# Tuning a nanobody against a bacterial CoA ligase

The target, bacterial 3-methylmercaptopropionyl-CoA ligase (possibly just one domain): MGYFDEDGFLYLCDRAKDMIISGGVNIYPAEIEGELAKMPGVADCAVFGIPDEEYGEAVCAVVQPMPGIELSEAEVKAFLRGQVAGYKVPKRVDLAAELPREDSGKIFKRKLREPFWAGMERRI

The starting nanobody, numbered sequentially rather than by an antibody scheme: QVQLQESGGGLVQAGGSLRLSCAVSGITSIIALMYWYRQAPGKQRELVAIIFRSGLTFYADSAKGRFTISRDNTKNTVYLQMDNLKPEDTAVYYCNASSEYDSYWGQGTQVTVSS

Structure prediction before any mutation:
């Protein structure tokens, strides 16, 4: 009871790893994902941090349009300009017809994010 | 300097029509999205319609079937054709133009629908 509260502990760890630190500012993907879920023509999305020389991390979004809808990076960014503070608008937006999912049906964000971090030097 | 100039508001009887226009000047970026919002006295600003550069449109439930948003990409101008107007459509109507870099608001135009 209490201590391990597995859902709570695992949830907090996932949120900490999911957090983006850009230029020393904390950005939570769930806020941006929540706004993108409201965007007309968006079926699903995933938001995560990618390496950035200037800010350490930058925001990246992968957006799945609804069937038959064609969206652009510029349109996604423009929508978010009206919804979130400017520093939270993704530096990069990729459009994908499908998003990878685990057997549970949840988006497999690690598969999207890992290629951006491959080969990065370990630092302590 | 980017400027948005709304026009076409005014007083109209219920059942009537108005066409709003919003011309954007001074912008060098592509305007990806253009919007109409409205705000009635004592209420929060609410979305009316969105139009994408591609011509794709979306409408709030209150506007569906009565209002038509359109845009002229060569003039950077968005329009709202409002038909079968009702007293509850009385509000200040605002346009918004958004690029991937910034978002700009107009000053608003008053629409008053008398019964």
């Amino acid at each position: 009871m209490g201590y391990f509260d597995e859902d709570g502990f695992l949830y907090l760890c996932d949120r900490a790893k999911d957090m983006i630190i850009s230029g020393g500012v904390n950005i939570y993907p769930a806020e941006i994902e929540g706004e993108l879920a409201k965007m007309p023509g968006v079926a699903d999305c995933a938001v995560f941090g990618i390496p950035d020389e200037e800010y350490g991390e930058a925001v990246c979004a992968v957006v799945q349009p609804m069937p038959g809808i064609e969206l652009s990076e510029a349109e996604v960014k423009a929508f978010l300009r009206g919804q979130v503070a400017g520093y939270k608008v993704p530096k990069r937006v990729d459009l994908a017809a499908e998003l990878p999912r685990e057997d549970s049906g949840k988006i497999f964000k690690r598969k999207l994010r890992e290629p951006f971090w491959a080969g990065m030097e370990r630092r302590i | 300097q980017v400027q948005l100039q709304e026009s076409g508001g005014g007083l109209v009887q219920a059942g009537g029509s108005l066409r709003l226009s919003c011309a954007v000047s001074g912008i060098t970026s592509i305007i990806a999205l253009m919007y109409w919002y409205r705000q009635a006295p004592g209420k929060q600003r609410e979305l009316v319609a969105i139009i994408f550069r591609s011509g794709l449109t979306f409408y709030a439930d209150s506007a569906k079937g009565r209002f038509t948003i359109s845009r002229d990409n060569t003039k950077n101008t968005v329009y709202l054709q409002m038909d079968n107007l009702k007293p509850e459509d009385t509000a200040v109507y605002y346009c918004n133009a958004s690029s991937e870099y910034d978002s700009y608001w107009g000053q608003g135009t008053q629409v008053t629908v008398s019964s």

The target site combines a helical stretch, A74 to Q83, with loops at M39 to G41 and I69 to L71. The nanobody's CDR1 sits against the helix, CDR2 covers the loops and E75, and CDR3 runs along the helix to R81.

Every structure and binding effect here is a computer prediction, presumably a reasonable guess, but never a measurement. Each mutant is built on and compared with the working design, the best so far.

## Mutant 1

Problem: What do S99->T and E100->Y do in CDR3?

Solution: They are predicted to weaken binding greatly. E100 lies against target A74 and K77 and makes a backbone hydrogen bond to R81, while S99 only grazes the helix. The mutant has no reliable pose, perhaps partly because tyrosine removes a negative charge beside K77.

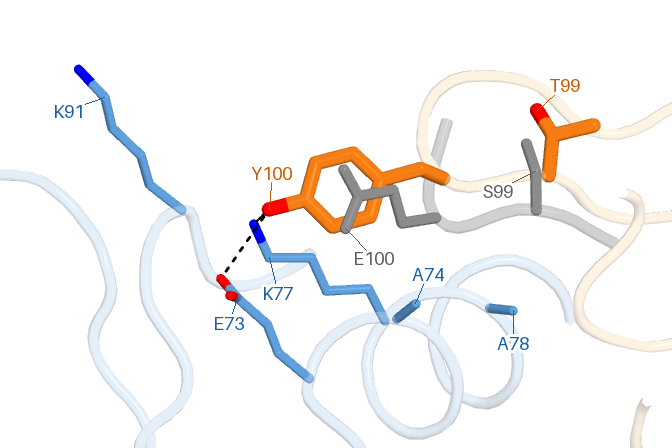
E100->Y and S99->T near target A74, K77 and A78, with old side chains gray, new ones orange and target residues blue. Dashes in these pictures mark polar contacts in a single prediction; some don't hold up in repeat predictions, and the text doesn't count them.

## Mutant 2

Problem: How do S98->I, S99->W and E100->L fare?

Solution: This trio is expected to hurt badly. S98 rests on target A78, and three hydrophobic replacements may crowd the helix, though the placement is too uncertain to tell.

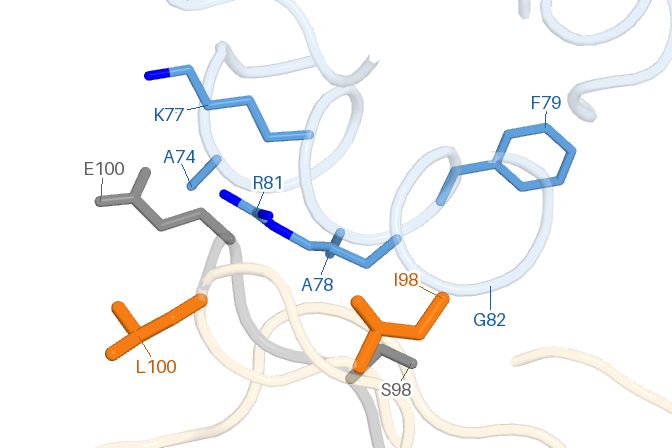
E100->L and S98->I overlaid on the earlier pose, near target K77, A78 and R81.

## Mutant 3

Problem: What about S54->A and F58->T in CDR2?

Solution: Predicted binding drops sharply, with no dependable pose. Alanine removes a hydroxyl near target E75, and threonine removes the ring covering P40 and G41. Either loss could matter.

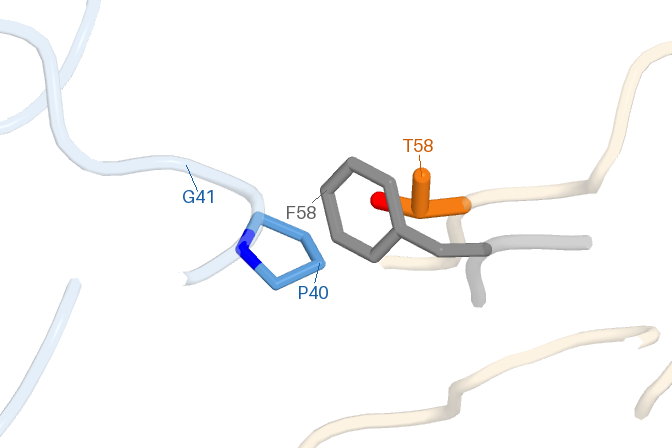
F58->T beside target P40 and G41.

## Mutant 4

Problem: What happens with R53->S and F58->Y?

Solution: Little change in binding is expected, so the working design stays. R53 only brushes target E75, whereas S53 hydrogen-bonds to it, as does the neighboring S54 backbone. Nanobody A32 also picks up target A74, and F52 picks up P40. However, Y58 keeps P40 without G41, and nanobody S103 loses R81. The gains and losses may cancel.

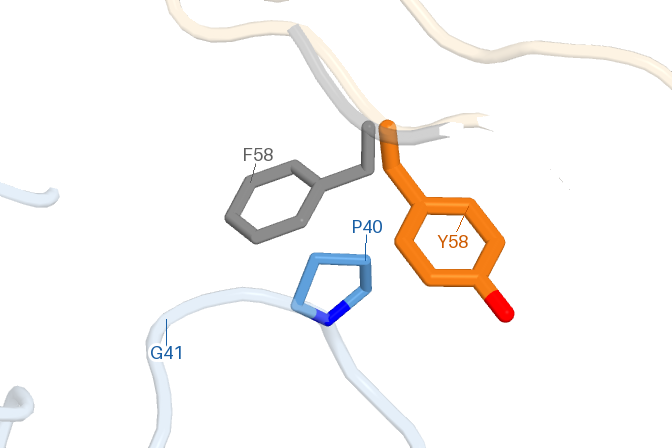
F58->Y next to target P40 and G41.

## Mutant 5

Problem: How does L56->M work with S99->L?

Solution: The pair is predicted to weaken binding severely. L56 sits against target I69, and S99 skims A78 and R81. Methionine preserves hydrophobic character, so the enlarged position 99 is a suspect, but no trustworthy pose emerges to confirm it.

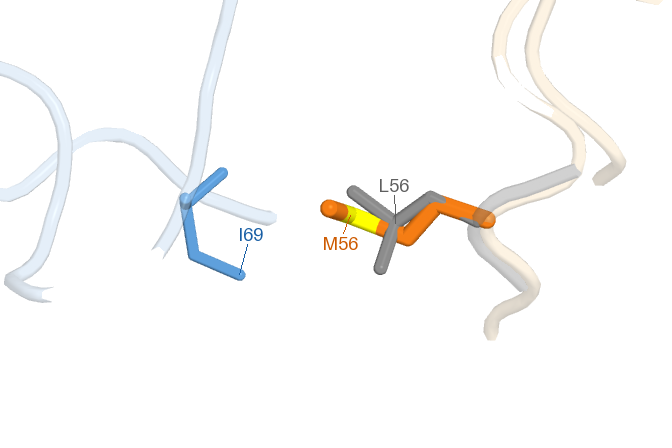
L56->M overlaid on the earlier pose, beside target I69.

## Mutant 6

Problem: What follows from F52->S and S54->T?

Solution: A large loss of binding is predicted, and the pose becomes uncertain. F52 bridges target M39, L71 and E75, a largely hydrophobic surface that serine probably cannot cover. T54 adds a methyl near E75, with unknown effect.

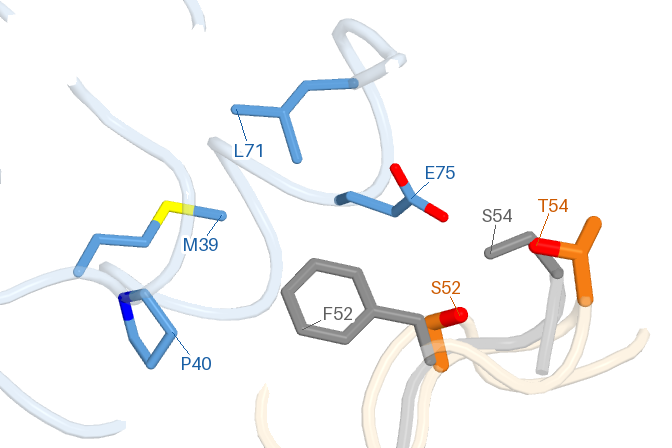
F52->S and S54->T overlaid on the earlier pose, near target M39, L71 and E75.

## Mutant 7

Problem: What do Y35->I in CDR1 and S98->R in CDR3 do?

Solution: Predicted binding stays about level, and neither mutation is kept. R98 retains target A78, reaches G82, and hydrogen-bonds to Q83 and the F79 backbone. Nanobody F52 gains P40, while I35 loses tyrosine's slight contact with A78 and F79. The contacts don't explain why these additions bring no benefit.

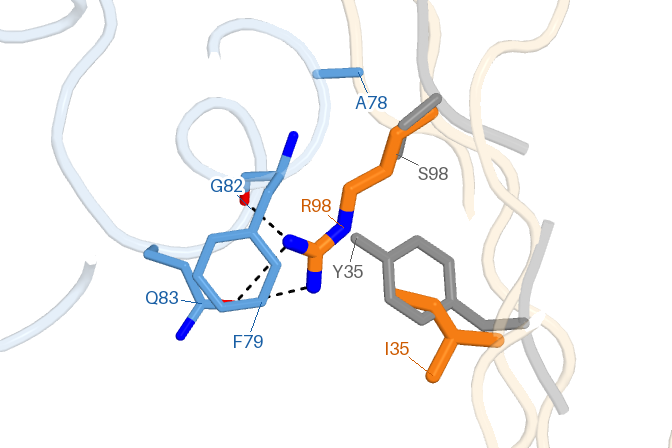
S98->R and Y35->I near target A78, F79, G82 and Q83.

## Mutant 8

Problem: How about Y35->S with E100->Y?

Solution: These are expected to hurt considerably, and no credible pose remains. Serine strips a ring from beside target A78 and F79, and Y100 again removes the acid near K77. The repeat casts suspicion on Y100 without isolating it.

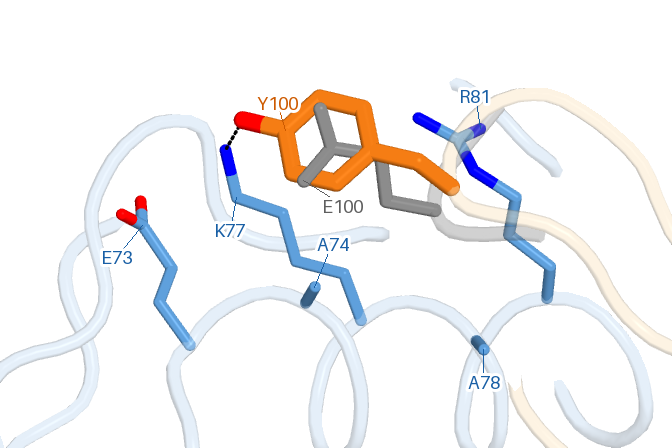
E100->Y near target A74, K77 and R81.

## Mutant 9

Problem: What is the effect of F52->N and D102->K?

Solution: Binding is predicted to weaken substantially, with no settled placement. Polar asparagine seems a poor substitute for the ring on target M39 and L71. Lysine also puts a positive charge near R81, which D102 touches only lightly.

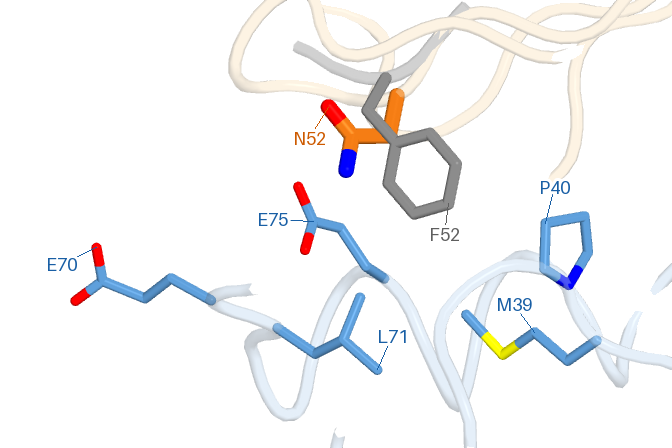
F52->N overlaid on the earlier pose, near target M39, L71 and E75.

## Mutant 10

Problem: What happens when F58->Y accompanies S99->Y?

Solution: The combination is expected to hurt a great deal, leaving the pose unresolved. Y58 is tolerated against target P40 in mutant 4, so the likelier trouble is a bulky ring replacing S99 near A78 and R81.

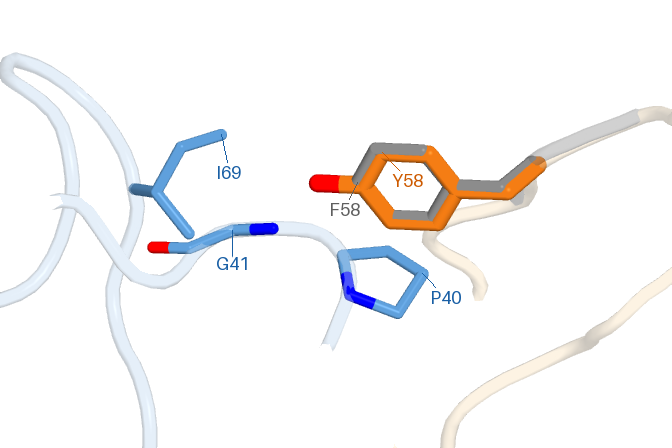
F58->Y overlaid on the earlier pose, near target P40, G41 and I69.

## Mutant 11

Problem: How do L33->S and D102->Y fare?

Solution: Predicted binding falls steeply, and no convincing pose appears. L33 nestles against target A78 and F79, a hydrophobic contact serine would probably lose. Y102 also trades an acid for bulk near R81.

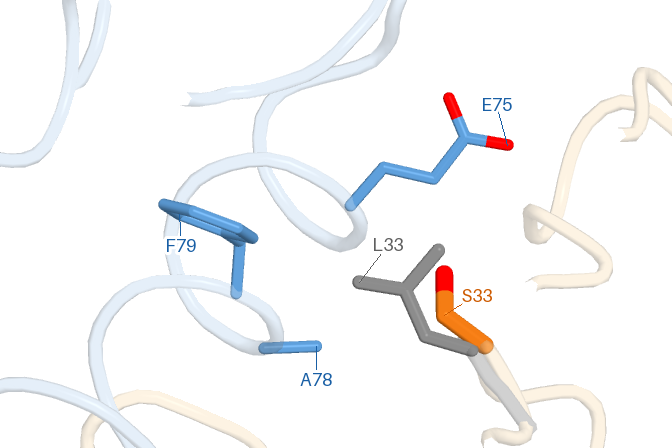
L33->S overlaid on the earlier pose, near target E75, A78 and F79.

## Mutant 12

Problem: What about D102->A and S103->R?

Solution: They are predicted to weaken binding markedly. S103 leans on target R81, with D102 at the fringe. Removing an acid and adding an arginine could repel R81, though the pose is too doubtful to show this.

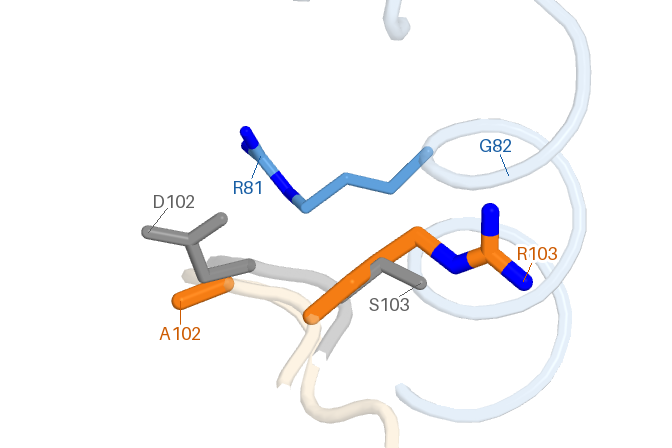
S103->R and D102->A near target R81 and G82.

## Mutant 13

Problem: What do S98->F, S99->E and D102->E do together?

Solution: They are expected to hurt heavily, leaving no firm pose. All three enlarge side chains near target A78 or R81. Position 98 accepts flexible arginine in mutant 7, so the difficulty may be phenylalanine's rigid shape or the accompanying glutamates.

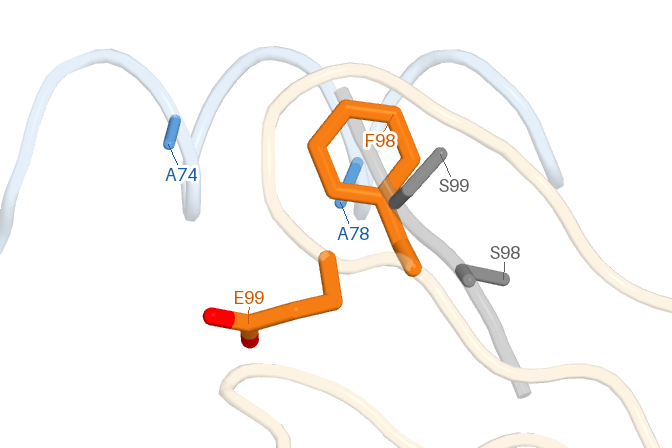
S98->F and S99->E near target A74 and A78.

## Mutant 14

Problem: What comes of S29->D, L56->Y and D102->G?

Solution: This set is predicted to strengthen binding, and all three enter the working design. L56 reaches only target I69, but the broader Y56 also covers P40 and G41. Nanobody E100 gains a salt bridge with K77, while Y101 loses its backbone hydrogen bond to R81.

Position 29, in CDR1, has no lasting target contact either way. G102 still just grazes R81, and its flexibility may let CDR3 settle differently. No single mutation can take the credit.

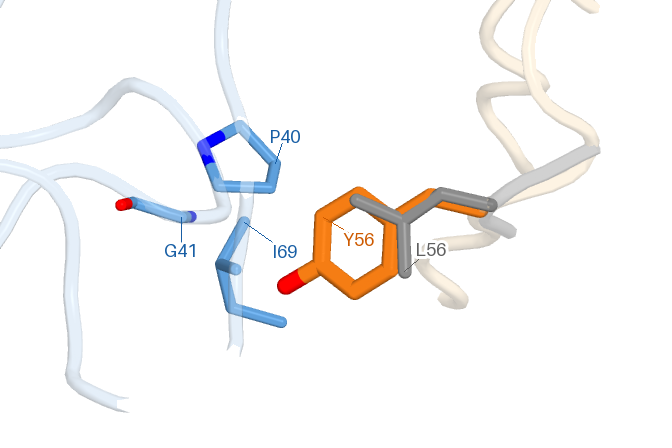
L56->Y beside target P40, G41 and I69.

## Mutant 15

Problem: How do A32->G, L33->F and S99->R fare?

Solution: A major weakening of binding is expected, without a reliable pose. Glycine removes the methyl against target A74 and E75. Phenylalanine may overfill leucine's place on E75, A78 and F79, and R99 brings positive charge near R81.

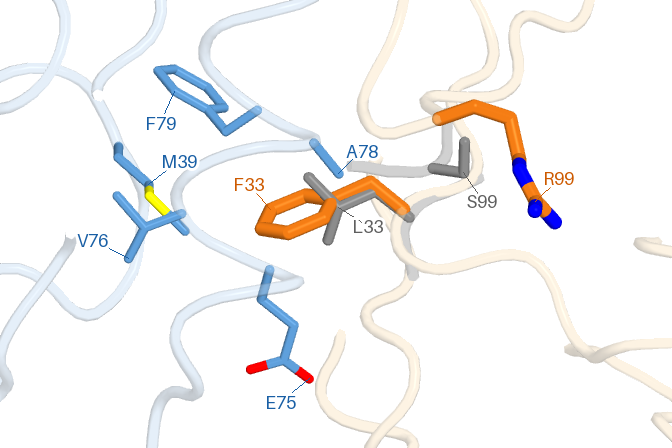
L33->F and S99->R overlaid on the earlier pose, near target E75, A78 and F79.

## Mutant 16

Problem: What do R53->S and F58->Y do on the current working design?

Solution: Here they are expected to help, and both are kept. S53 replaces arginine's glancing contact with side-chain and backbone hydrogen bonds to target E75, and the S54 backbone adds another. Y58 holds P40 just as F58 does.

Unlike in mutant 4, Y56 already covers target G41, and S103 keeps R81. That may be why the same pair now pays off.

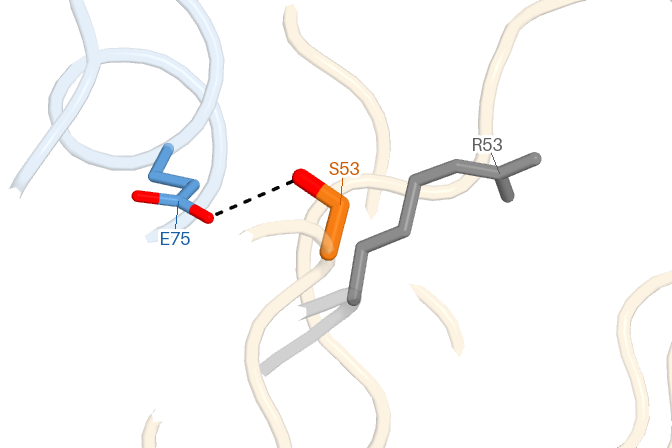
R53->S beside target E75.

## Mutant 17

Problem: What happens with E100->F, Y101->E and S103->L?

Solution: They are predicted to weaken binding drastically and are dropped. Phenylalanine cannot form E100's salt bridge with target K77. Y101 only brushes R81 and S103 rests against it, but with the pose undetermined, each replacement's share is unclear.

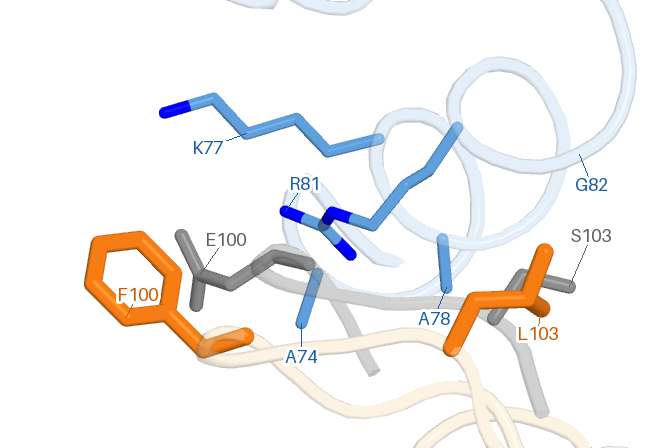
E100->F and S103->L near target K77, R81 and G82.

## The final design

The best overall is mutant 16, carrying S29->D, R53->S, L56->Y, F58->Y and D102->G. Its interface is modelled confidently, and it is predicted to bind far better than the start.

Its sequence: QVQLQESGGGLVQAGGSLRLSCAVSGITDIIALMYWYRQAPGKQRELVAIIFSSGYTYYADSAKGRFTISRDNTKNTVYLQMDNLKPEDTAVYYCNASSEYGSYWGQGTQVTVSS

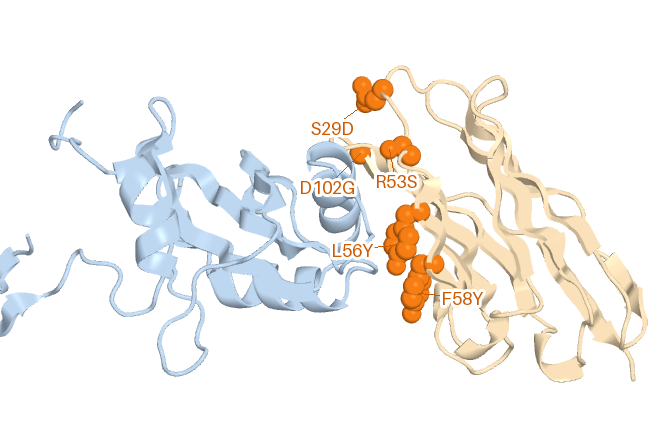
The final complex, with the target pale blue, the nanobody pale orange and the changed side chains as orange spheres.

## What this target wants

The predictions favor hydrophobic and aromatic cover from CDR2: I50 and Y58 on target P40, F52 across M39, P40, L71 and E75, and Y56 over P40, G41 and I69. Beside these, serines at 53 and 54 supply hydrogen bonds to target E75.

Along the target helix, they favor compact, nonpolar A32 and L33, an acidic E100 paired with K77, and a small S103 against R81. Nanobody position 98 accepts serine or arginine over target A78, and glycine suits position 102.

They argue against small polar replacements for nanobody L33 or F52, enlarging S99, removing the acid at 100, or adding positive charge at 102 or 103 near target R81. Each warning comes from mutations made in combination, so it reflects a pattern rather than an isolated cause.